# Mutating a minibinder against a Leptospira phage baseplate protein

Our target was a phage baseplate protein from Leptospira.

Target sequence: MESPPEGIDYITNLETDPIQQGQFRETRTSVRSRLQTAEGVSSKWTPAWYISEAESFAFVKRAIFKSAKTLGTDGEVRILLQGSVGSLTTAQLNQVQDHFNSEENDPGGVAHLAAQNINEAVINKTVTVKFSSADRIPSQSVLDQIKDEYFLSLSEGQDFVDAQLKSLYQALPNCIDVEFNPLGNVDVAPGALASPGPGFQVVGTVYV

Starting minibinder: QLIEDFFPDPEEWRYAFNLLQNLAIDAWNGELTKEEVDEIIEEEIDDEEAREFFRRVIRDFVKAGGKDFDAQ

The predicted pose of the binder on its target:
Amino acid sequence: MESPPEGIDYITNLETDPIQQGQFRETRTSVRSRLQTAEGVSSKWTPAWYISEAESFAFVKRAIFKSAKTLGTDGEVRILLQGSVGSLTTAQLNQVQDHFNSEENDPGGVAHLAAQNINEAVINKTVTVKFSSADRIPSQSVLDQIKDEYFLSLSEGQDFVDAQLKSLYQALPNCIDVEFNPLGNVDVAPGALASPGPGFQVVGTVYV
Amino acid sequence: QLIEDFFPDPEEWRYAFNLLQNLAIDAWNGELTKEEVDEIIEEEIDDEEAREFFRRVIRDFVKAGGKDFDAQ
Repeated sequence: MESPPEGIDYITNLETDPIQQGQFRETRTSVRSRLQTAEGVSSKWTPAWYISEAESFAFVKRAIFKSAKTLGTDGEVRILLQGSVGSLTTAQLNQVQDHFNSEENDPGGVAHLAAQNINEAVINKTVTVKFSSADRIPSQSVLDQIKDEYFLSLSEGQDFVDAQLKSLYQALPNCIDVEFNPLGNVDVAPGALASPGPGFQVVGTVYV
Repeated sequence: QLIEDFFPDPEEWRYAFNLLQNLAIDAWNGELTKEEVDEIIEEEIDDEEAREFFRRVIRDFVKAGGKDFDAQ
């Protein structure tokens, strides 16, 4: 059997401290794929460049690129931002906007980027993850990381699907069952992003 | 049961689970093909039962998201 040594292998991120909000640990495969993409596409003004640059800001969790064609306005680029702690303030939006509209990033003022907050479909549920015994319940940070990464996997307009998140939790060691309250998928409108609200809670319990 | 036998140490378990979750997400998003996912699973995991567990979770995640993992 081949297993990684003691929790550290080819992971390119340091494991000594968790990275703050807006950053996620990635497998070596995912990191290698992203590095290859960045090396092969270094051009400015592509959708990938806008997204990557916007997500480099600590207060930005997700960015969605919108071309002028999608918005029906000539020559404008819009970027829709999900904040790491909540809706971005005007100062934060301006910081992103000024970065993209600087002479270095938009010489001649061609793109005229507008930064704005994305519409969020706020979801509140209690997700009860049931384990075989109390000493088998993972830490709250593990349970929350799984939920956070699932939400990050959802694109604009993609629904929250109970069964998708359940399949991840059921892969946890000693997990017997996962219950959702309220039960059921959440439809997400085009142009909106599923987001966990203050009432979205993941609770580890013992299966009875 | 398989998970407990294969990943008894919490740090090993966390590594394996992060790999699993990222594979499921990348497969669903189309960043990895089924063949690429299978290659990574075979490279990282020696135990066939653990490999099948990974494939089942990934298939279920992708199917729940409206796609078919086994259809390349």

Every structure and binding effect described here was predicted by computation rather than measured.

## Trp28Phe and Glu44Met

In the binder's first helix, Trp28 rested against the target's Ser153, Leu154, Gln158 and Gln164. In its second, Glu44 grazed target Asp9.

Predicted binding improved, and this mutant became the incumbent, the design to build on. The binder shifted: Phe28 kept only target Gln164, Met44 reached target Ile19, and binder Gln21 settled against target Ile146. The new hydrophobic contact may have helped, though neither mutation was tested alone.

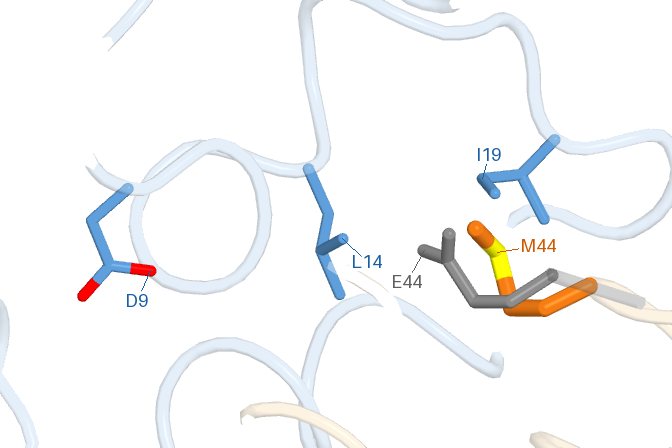
Glu44Met, with the old side chain gray, the new one orange, and target Asp9, Leu14 and Ile19 blue. These views use one predicted model apiece and draw its polar contacts as dashes; the text follows the consensus of the predictions, so the two can differ.

## Glu4Ala, Tyr15Phe and Ala64Asn

Glu4, in a loop, formed a salt bridge to target Arg136, touched Pro173 and hydrogen-bonded to Asn174. First-helix Tyr15 lay against target Leu14, and third-helix Ala64 against target Ala163 and Gln164.

The predicted loss was large, and no reliable binding arrangement emerged. Removing Glu4's polar interactions was one plausible cause.

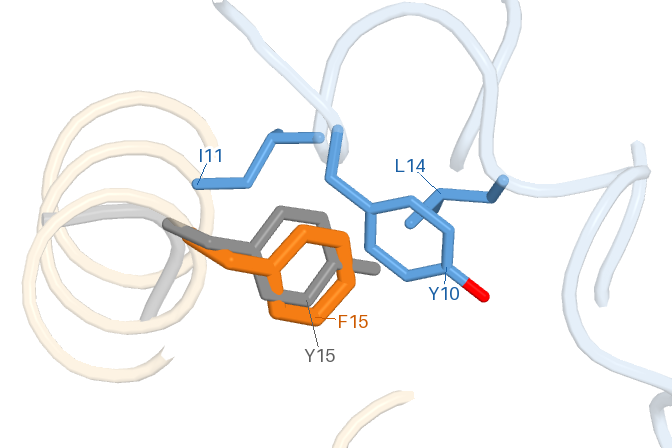
Tyr15Phe, overlaid on the incumbent's pose, with target Tyr10, Ile11 and Leu14.

## Tyr15Asn, Asp26Gln and Ala64Ser

Again, Tyr15 touched target Leu14, and Ala64 target Ala163 and Gln164. First-helix Asp26 only brushed target Ser30 and Val31.

This mutant came out far behind in the prediction and could not be placed with confidence. Perhaps the polar replacements at 15 and 64 suited their hydrophobic neighbors poorly.

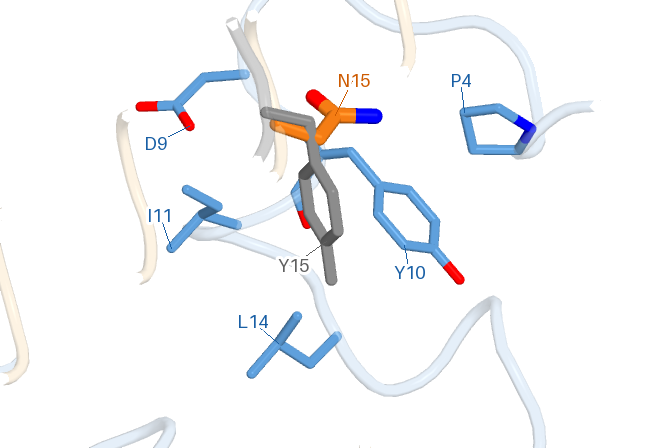
Tyr15Asn, overlaid on the incumbent's pose, near target Tyr10, Ile11 and Leu14.

## Phe53Asp and Phe61Lys

Now consider the third helix. Phe53 leaned on target Ala171, while Phe61 nestled among target Tyr150, Gln164 and Leu168, its backbone hydrogen-bonded to Gln164.

Predicted binding was sharply reduced, leaving no dependable pose. Burying charges where hydrophobic rings had been was probably costly, since charged groups prefer water.

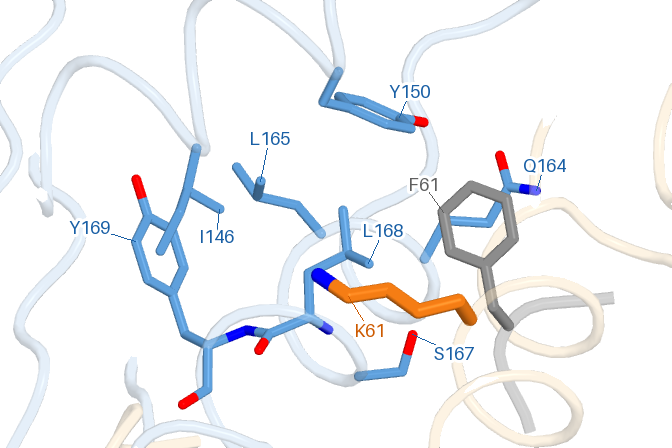
Phe61Lys, superimposed on the incumbent's pose, with target Tyr150, Gln164 and Leu168.

## Ile25Ser and Glu43Leu

First-helix Ile25 sat against target Ser153, and second-helix Glu43 scarcely reached target Pro18.

A large predicted loss followed, with the binder's placement uncertain. Serine may have been too small to fill isoleucine's space, but Glu43Leu could have contributed.

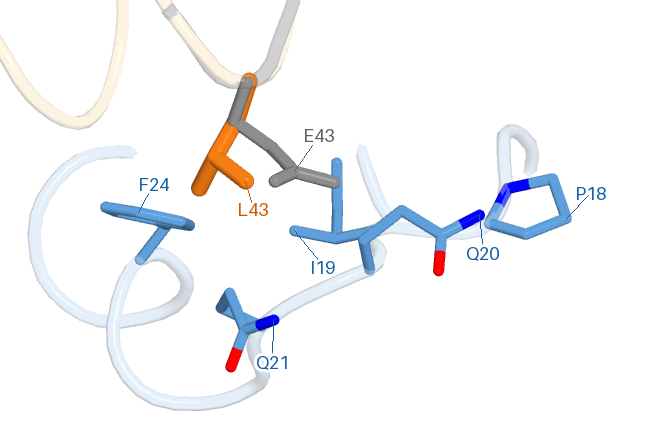
Glu43Leu, overlaid on the incumbent's pose, near target Pro18, Ile19 and Phe24.

## Gln21Met, Asn22Gly and Ala64Leu

In the first helix, Gln21 touched target Ile146 and Leu168 and hydrogen-bonded to Ile146's backbone, while Asn22 had no steady partner. Ala64 met target Ala163 and Gln164.

The mutant came out far ahead in the prediction, and all three mutations were carried forward. In a shifted pose, Met21 contacted target Ile146 and Glu149, Gly22 skimmed target Phe24 and Arg28, and Leu64 kept alanine's partners. Binder Ile25 gained target Glu149, and Phe28 gained target Ser153 and Leu154, although Val57 left target Ala171. Better nonpolar packing may have outweighed the lost hydrogen bond.

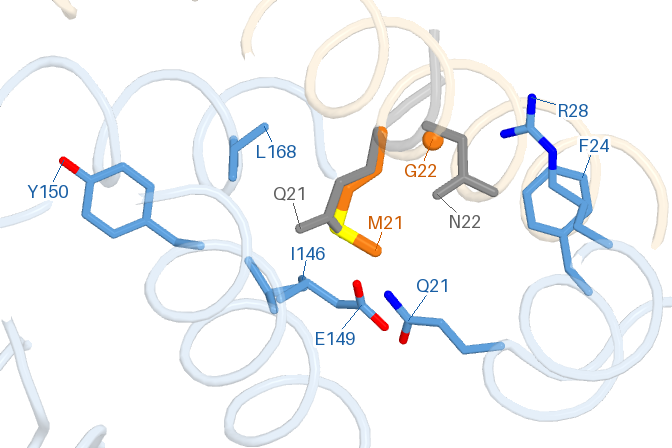
Gln21Met and Asn22Gly, with target Phe24, Arg28, Ile146 and Glu149.

## Trp13Met, Tyr15Ala and Ile25His

Along the first helix, Trp13 touched target Pro173, Tyr15 now lacked a steady contact, and Ile25 met target Glu149 and Ser153.

Predicted binding was greatly reduced. The binder moved, with Met13 still on target Pro173, Ala15 unengaged, and His25 against target Leu152 and Ser153. As with serine earlier, a polar replacement for Ile25 was a reasonable suspect.

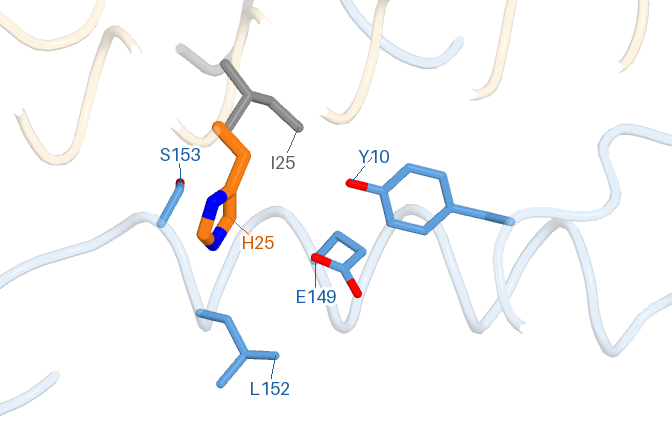
Ile25His, beside target Glu149, Leu152 and Ser153.

## Ile3Met and Leu64Gly

Loop residue Ile3 rested on target Pro173, and Leu64 on target Ala163 and Gln164.

Here we saw a large predicted loss. Met3 retained its partner, but Gly64 hardly reached the target. As the binder shifted, Phe28 lost target Ser153, Leu154 and Gln158, while Asn29 gained a hydrogen bond to Ser153's backbone and Val57 regained target Ala171. Glycine likely sacrificed packing and may have loosened the helix.

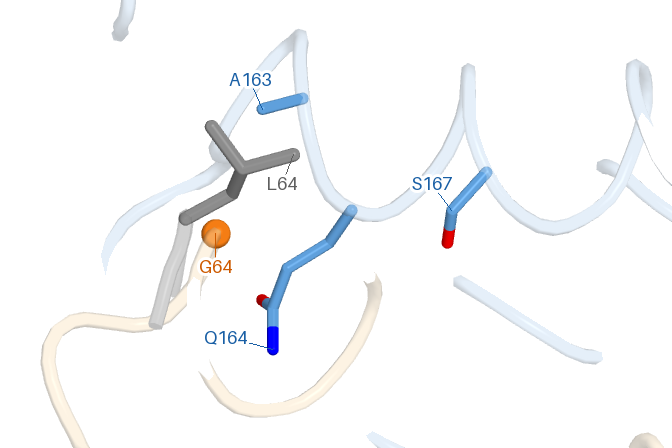
Leu64Gly, facing target Ala163, Gln164 and Ser167.

## Tyr15Arg, Asp26Asn and Phe28Tyr

Tyr15 had no consistent partner, Asp26 formed salt bridges to target Arg28 and Arg32, and Phe28 covered target Ser153, Leu154, Gln158 and Gln164.

The prediction put this mutant behind. In the altered pose, Arg15 touched target Leu14, Asn26 merely rested on target Arg28, and Tyr28 kept only target Gln158 and Gln164. Losing the salt bridges or the ring's contacts could have been responsible.

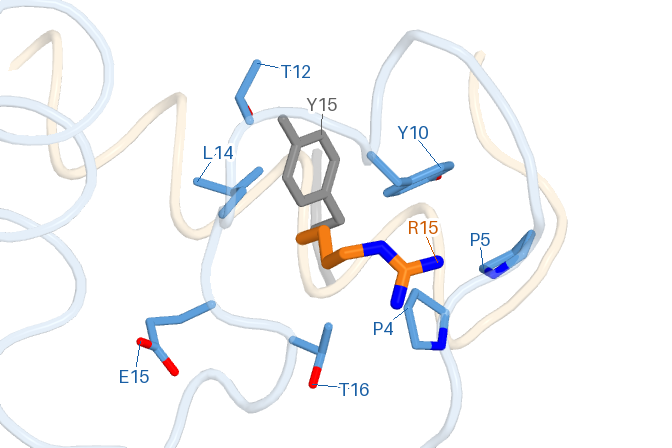
Tyr15Arg, near target Tyr10, Thr12 and Leu14.

## Phe17Leu and Gly65Asn

First-helix Phe17 occupied a hydrophobic patch of target Ile146, Ala171 and Leu172. Third-helix Gly65 grazed target Gln164.

Predicted binding dropped steeply, and no convincing pose remained. Leucine may have underfilled the patch, or asparagine may have crowded position 65.

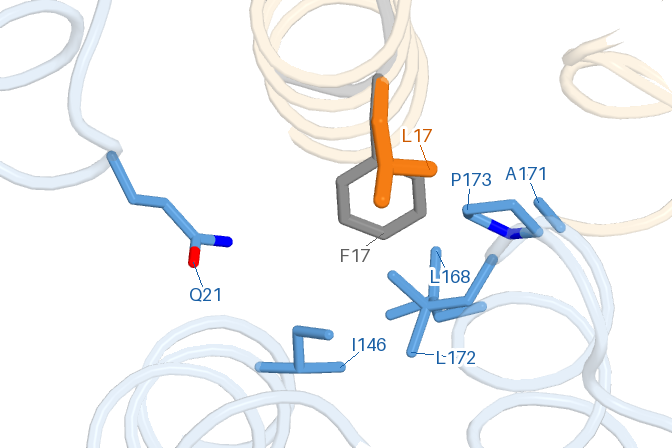
Phe17Leu, superimposed on the incumbent's pose, with target Ile146, Ala171 and Leu172.

## Asn18Gln and Leu64Asn

First-helix Asn18 lay against target Phe24, and Leu64 against target Ala163 and Gln164.

The result was a predicted loss. The pose changed, Gln18 hydrogen-bonded to target Gln145, and Asn64 kept leucine's partners. Notice that the same neighbors need not mean the same benefit: a polar amide probably suited this spot less than leucine.

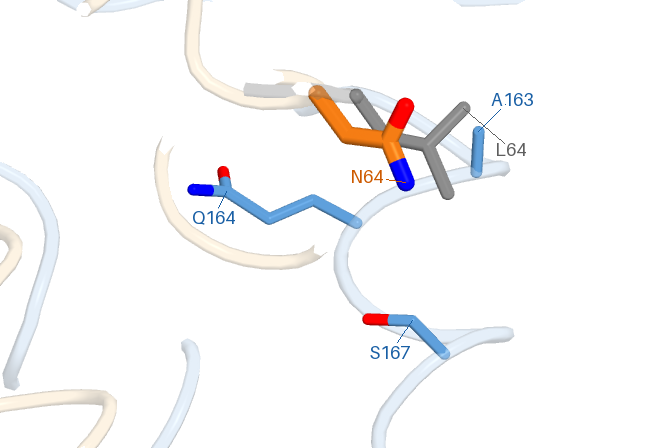
Leu64Asn, beside target Ala163, Gln164 and Ser167.

## Trp13Ala and Leu19Tyr

Back in the first helix, Trp13 contacted target Pro173, and Leu19 target Phe24.

This pair brought a predicted gain and joined the incumbent. With the binder repositioned, Ala13 still touched target Pro173, Tyr19 spanned target Pro5 and Phe24, and Glu4 gained a hydrogen bond to target Asn174's backbone. Tyrosine's reach may have helped, and tryptophan's bulk appeared dispensable.

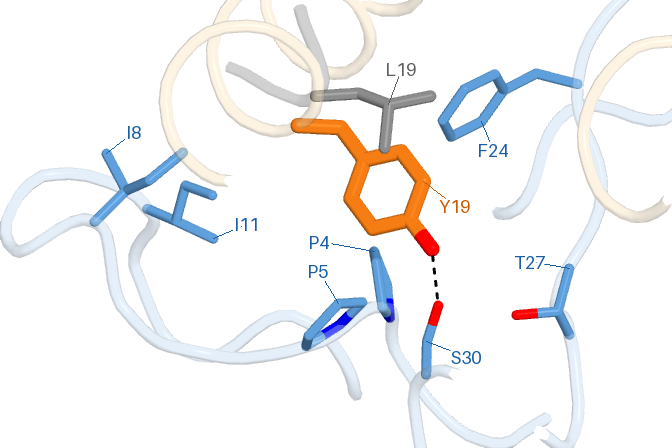
Leu19Tyr, with target Pro5, Ile8 and Phe24.

## Asp46Trp and Ala50Gln

Neither loop residue Asp46 nor third-helix Ala50 touched the target steadily.

Predicted binding was reduced. The replacements found no partners either, but the binder shifted and its Ala13 lost target Pro173. Contacts at the mutated positions did not explain the result.

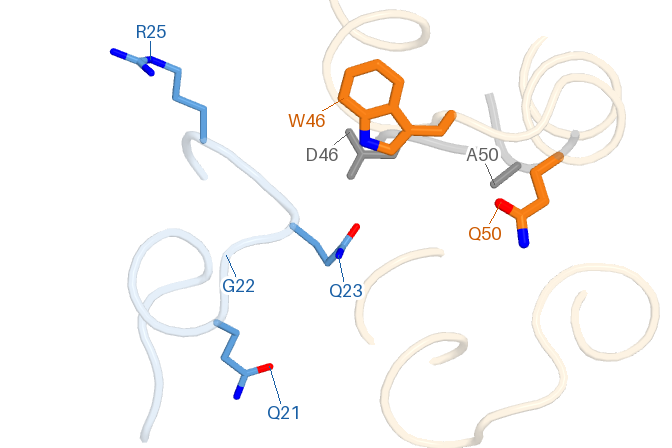
Asp46Trp and Ala50Gln, with target Gln21, Gly22, Gln23 and Arg25.

## Tyr19Trp and Lys67Ser

Tyr19 bridged target Pro5 and Phe24, while Lys67, in a loop, brushed target Gln158.

The mutant came out behind in the prediction. Its pose moved, and neither new residue held a steady contact. Tryptophan was perhaps too bulky for tyrosine's place.

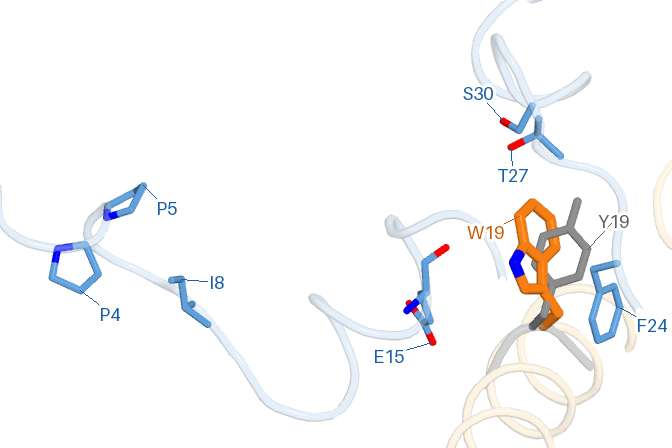
Tyr19Trp, with target Pro5, Phe24 and Thr27.

## Tyr19Phe, Asp46Glu and Phe61Tyr

Recall that Tyr19 touched target Pro5 and Phe24, Asp46 was unengaged, and Phe61 sat among target Tyr150, Gln164 and Leu168.

Together these mutations gave a predicted loss. In a shifted pose, Tyr61 kept its contacts and added a hydrogen bond to target Ser153, and Glu46 stayed free. Phe19 only grazed target Phe24, suggesting that tyrosine's hydroxyl had helped seat the ring at 19.

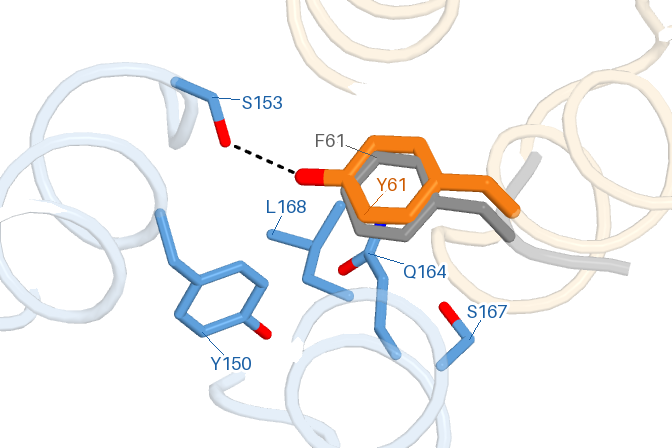
Phe61Tyr, among target Tyr150, Ser153, Gln164 and Leu168.

## Gly22Val and Asp46Tyr

In the incumbent, neither Gly22 nor Asp46 had a lasting target contact.

Predicted binding was essentially unchanged, so the incumbent stayed. Val22 reached target Thr27 and Arg28, while Tyr46 found no partner. As the binder moved, Tyr15 gained target Ile8, Phe17 gained target Ile19, and Tyr19 traded target Phe24 for Thr27. Gains and losses may have cancelled.

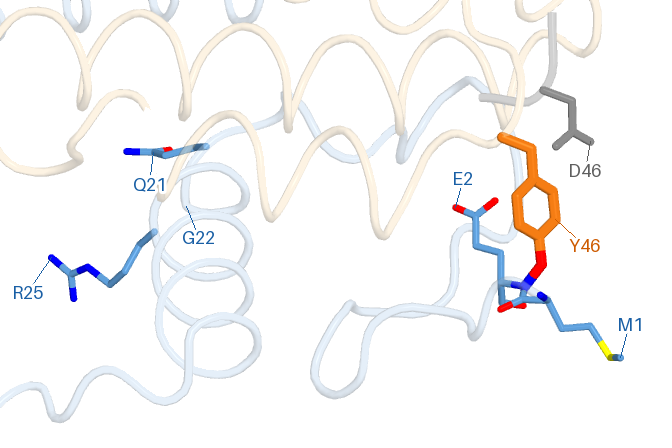
Asp46Tyr, with target Gln21, Gly22 and Arg25.

## What this target wanted from a binder

The best design carried Trp13Ala, Leu19Tyr, Gln21Met, Asn22Gly, Trp28Phe, Glu44Met and Ala64Leu. It came out far ahead of the start in the prediction, with a confidently modelled interface.

Final sequence: QLIEDFFPDPEEARYAFNYLMGLAIDAFNGELTKEEVDEIIEEMIDDEEAREFFRRVIRDFVKLGGKDFDAQ

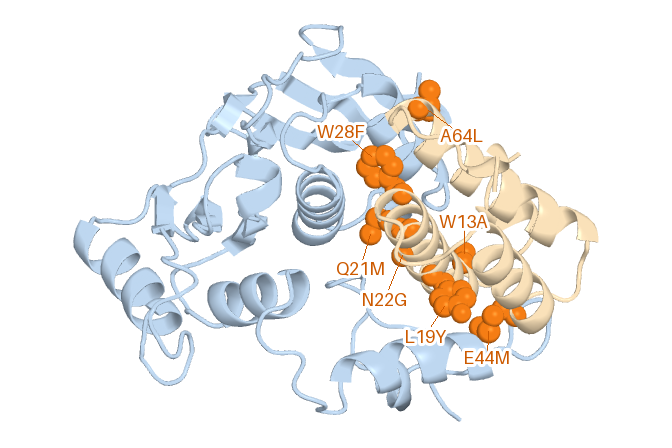
The final complex, with the target pale blue, the binder pale orange and mutated side chains as orange spheres.

So what should you take away? Because mutations came in groups, the lessons for single positions remained inferences.

The predictions favored a hydrophobic face built around two phenylalanines: Phe17 on target Ile146, Leu168, Ala171, Leu172 and Pro173, and Phe61 on target Tyr150, Gln164 and Leu168. Alongside, they favored nonpolar Met21, Ile25 and Phe28 along the target's Ile146 to Gln158 stretch, and Leu64 on target Ala163 and Gln164. Elsewhere they favored Tyr19 spanning target Pro5 and Phe24, Met44 on that same Phe24, and Ile3 and a hydrogen-bonding Glu4 by target Pro173 and Asn174. Small residues sufficed at 13 and 22.

The predictions disfavored mutants with charges at 53 and 61, polar residues at 25 or 64, glycine at 64, leucine at 17, or other aromatic rings in place of Tyr19. Changing position 46 brought no predicted gain, and an added hydrogen bond did not guarantee one.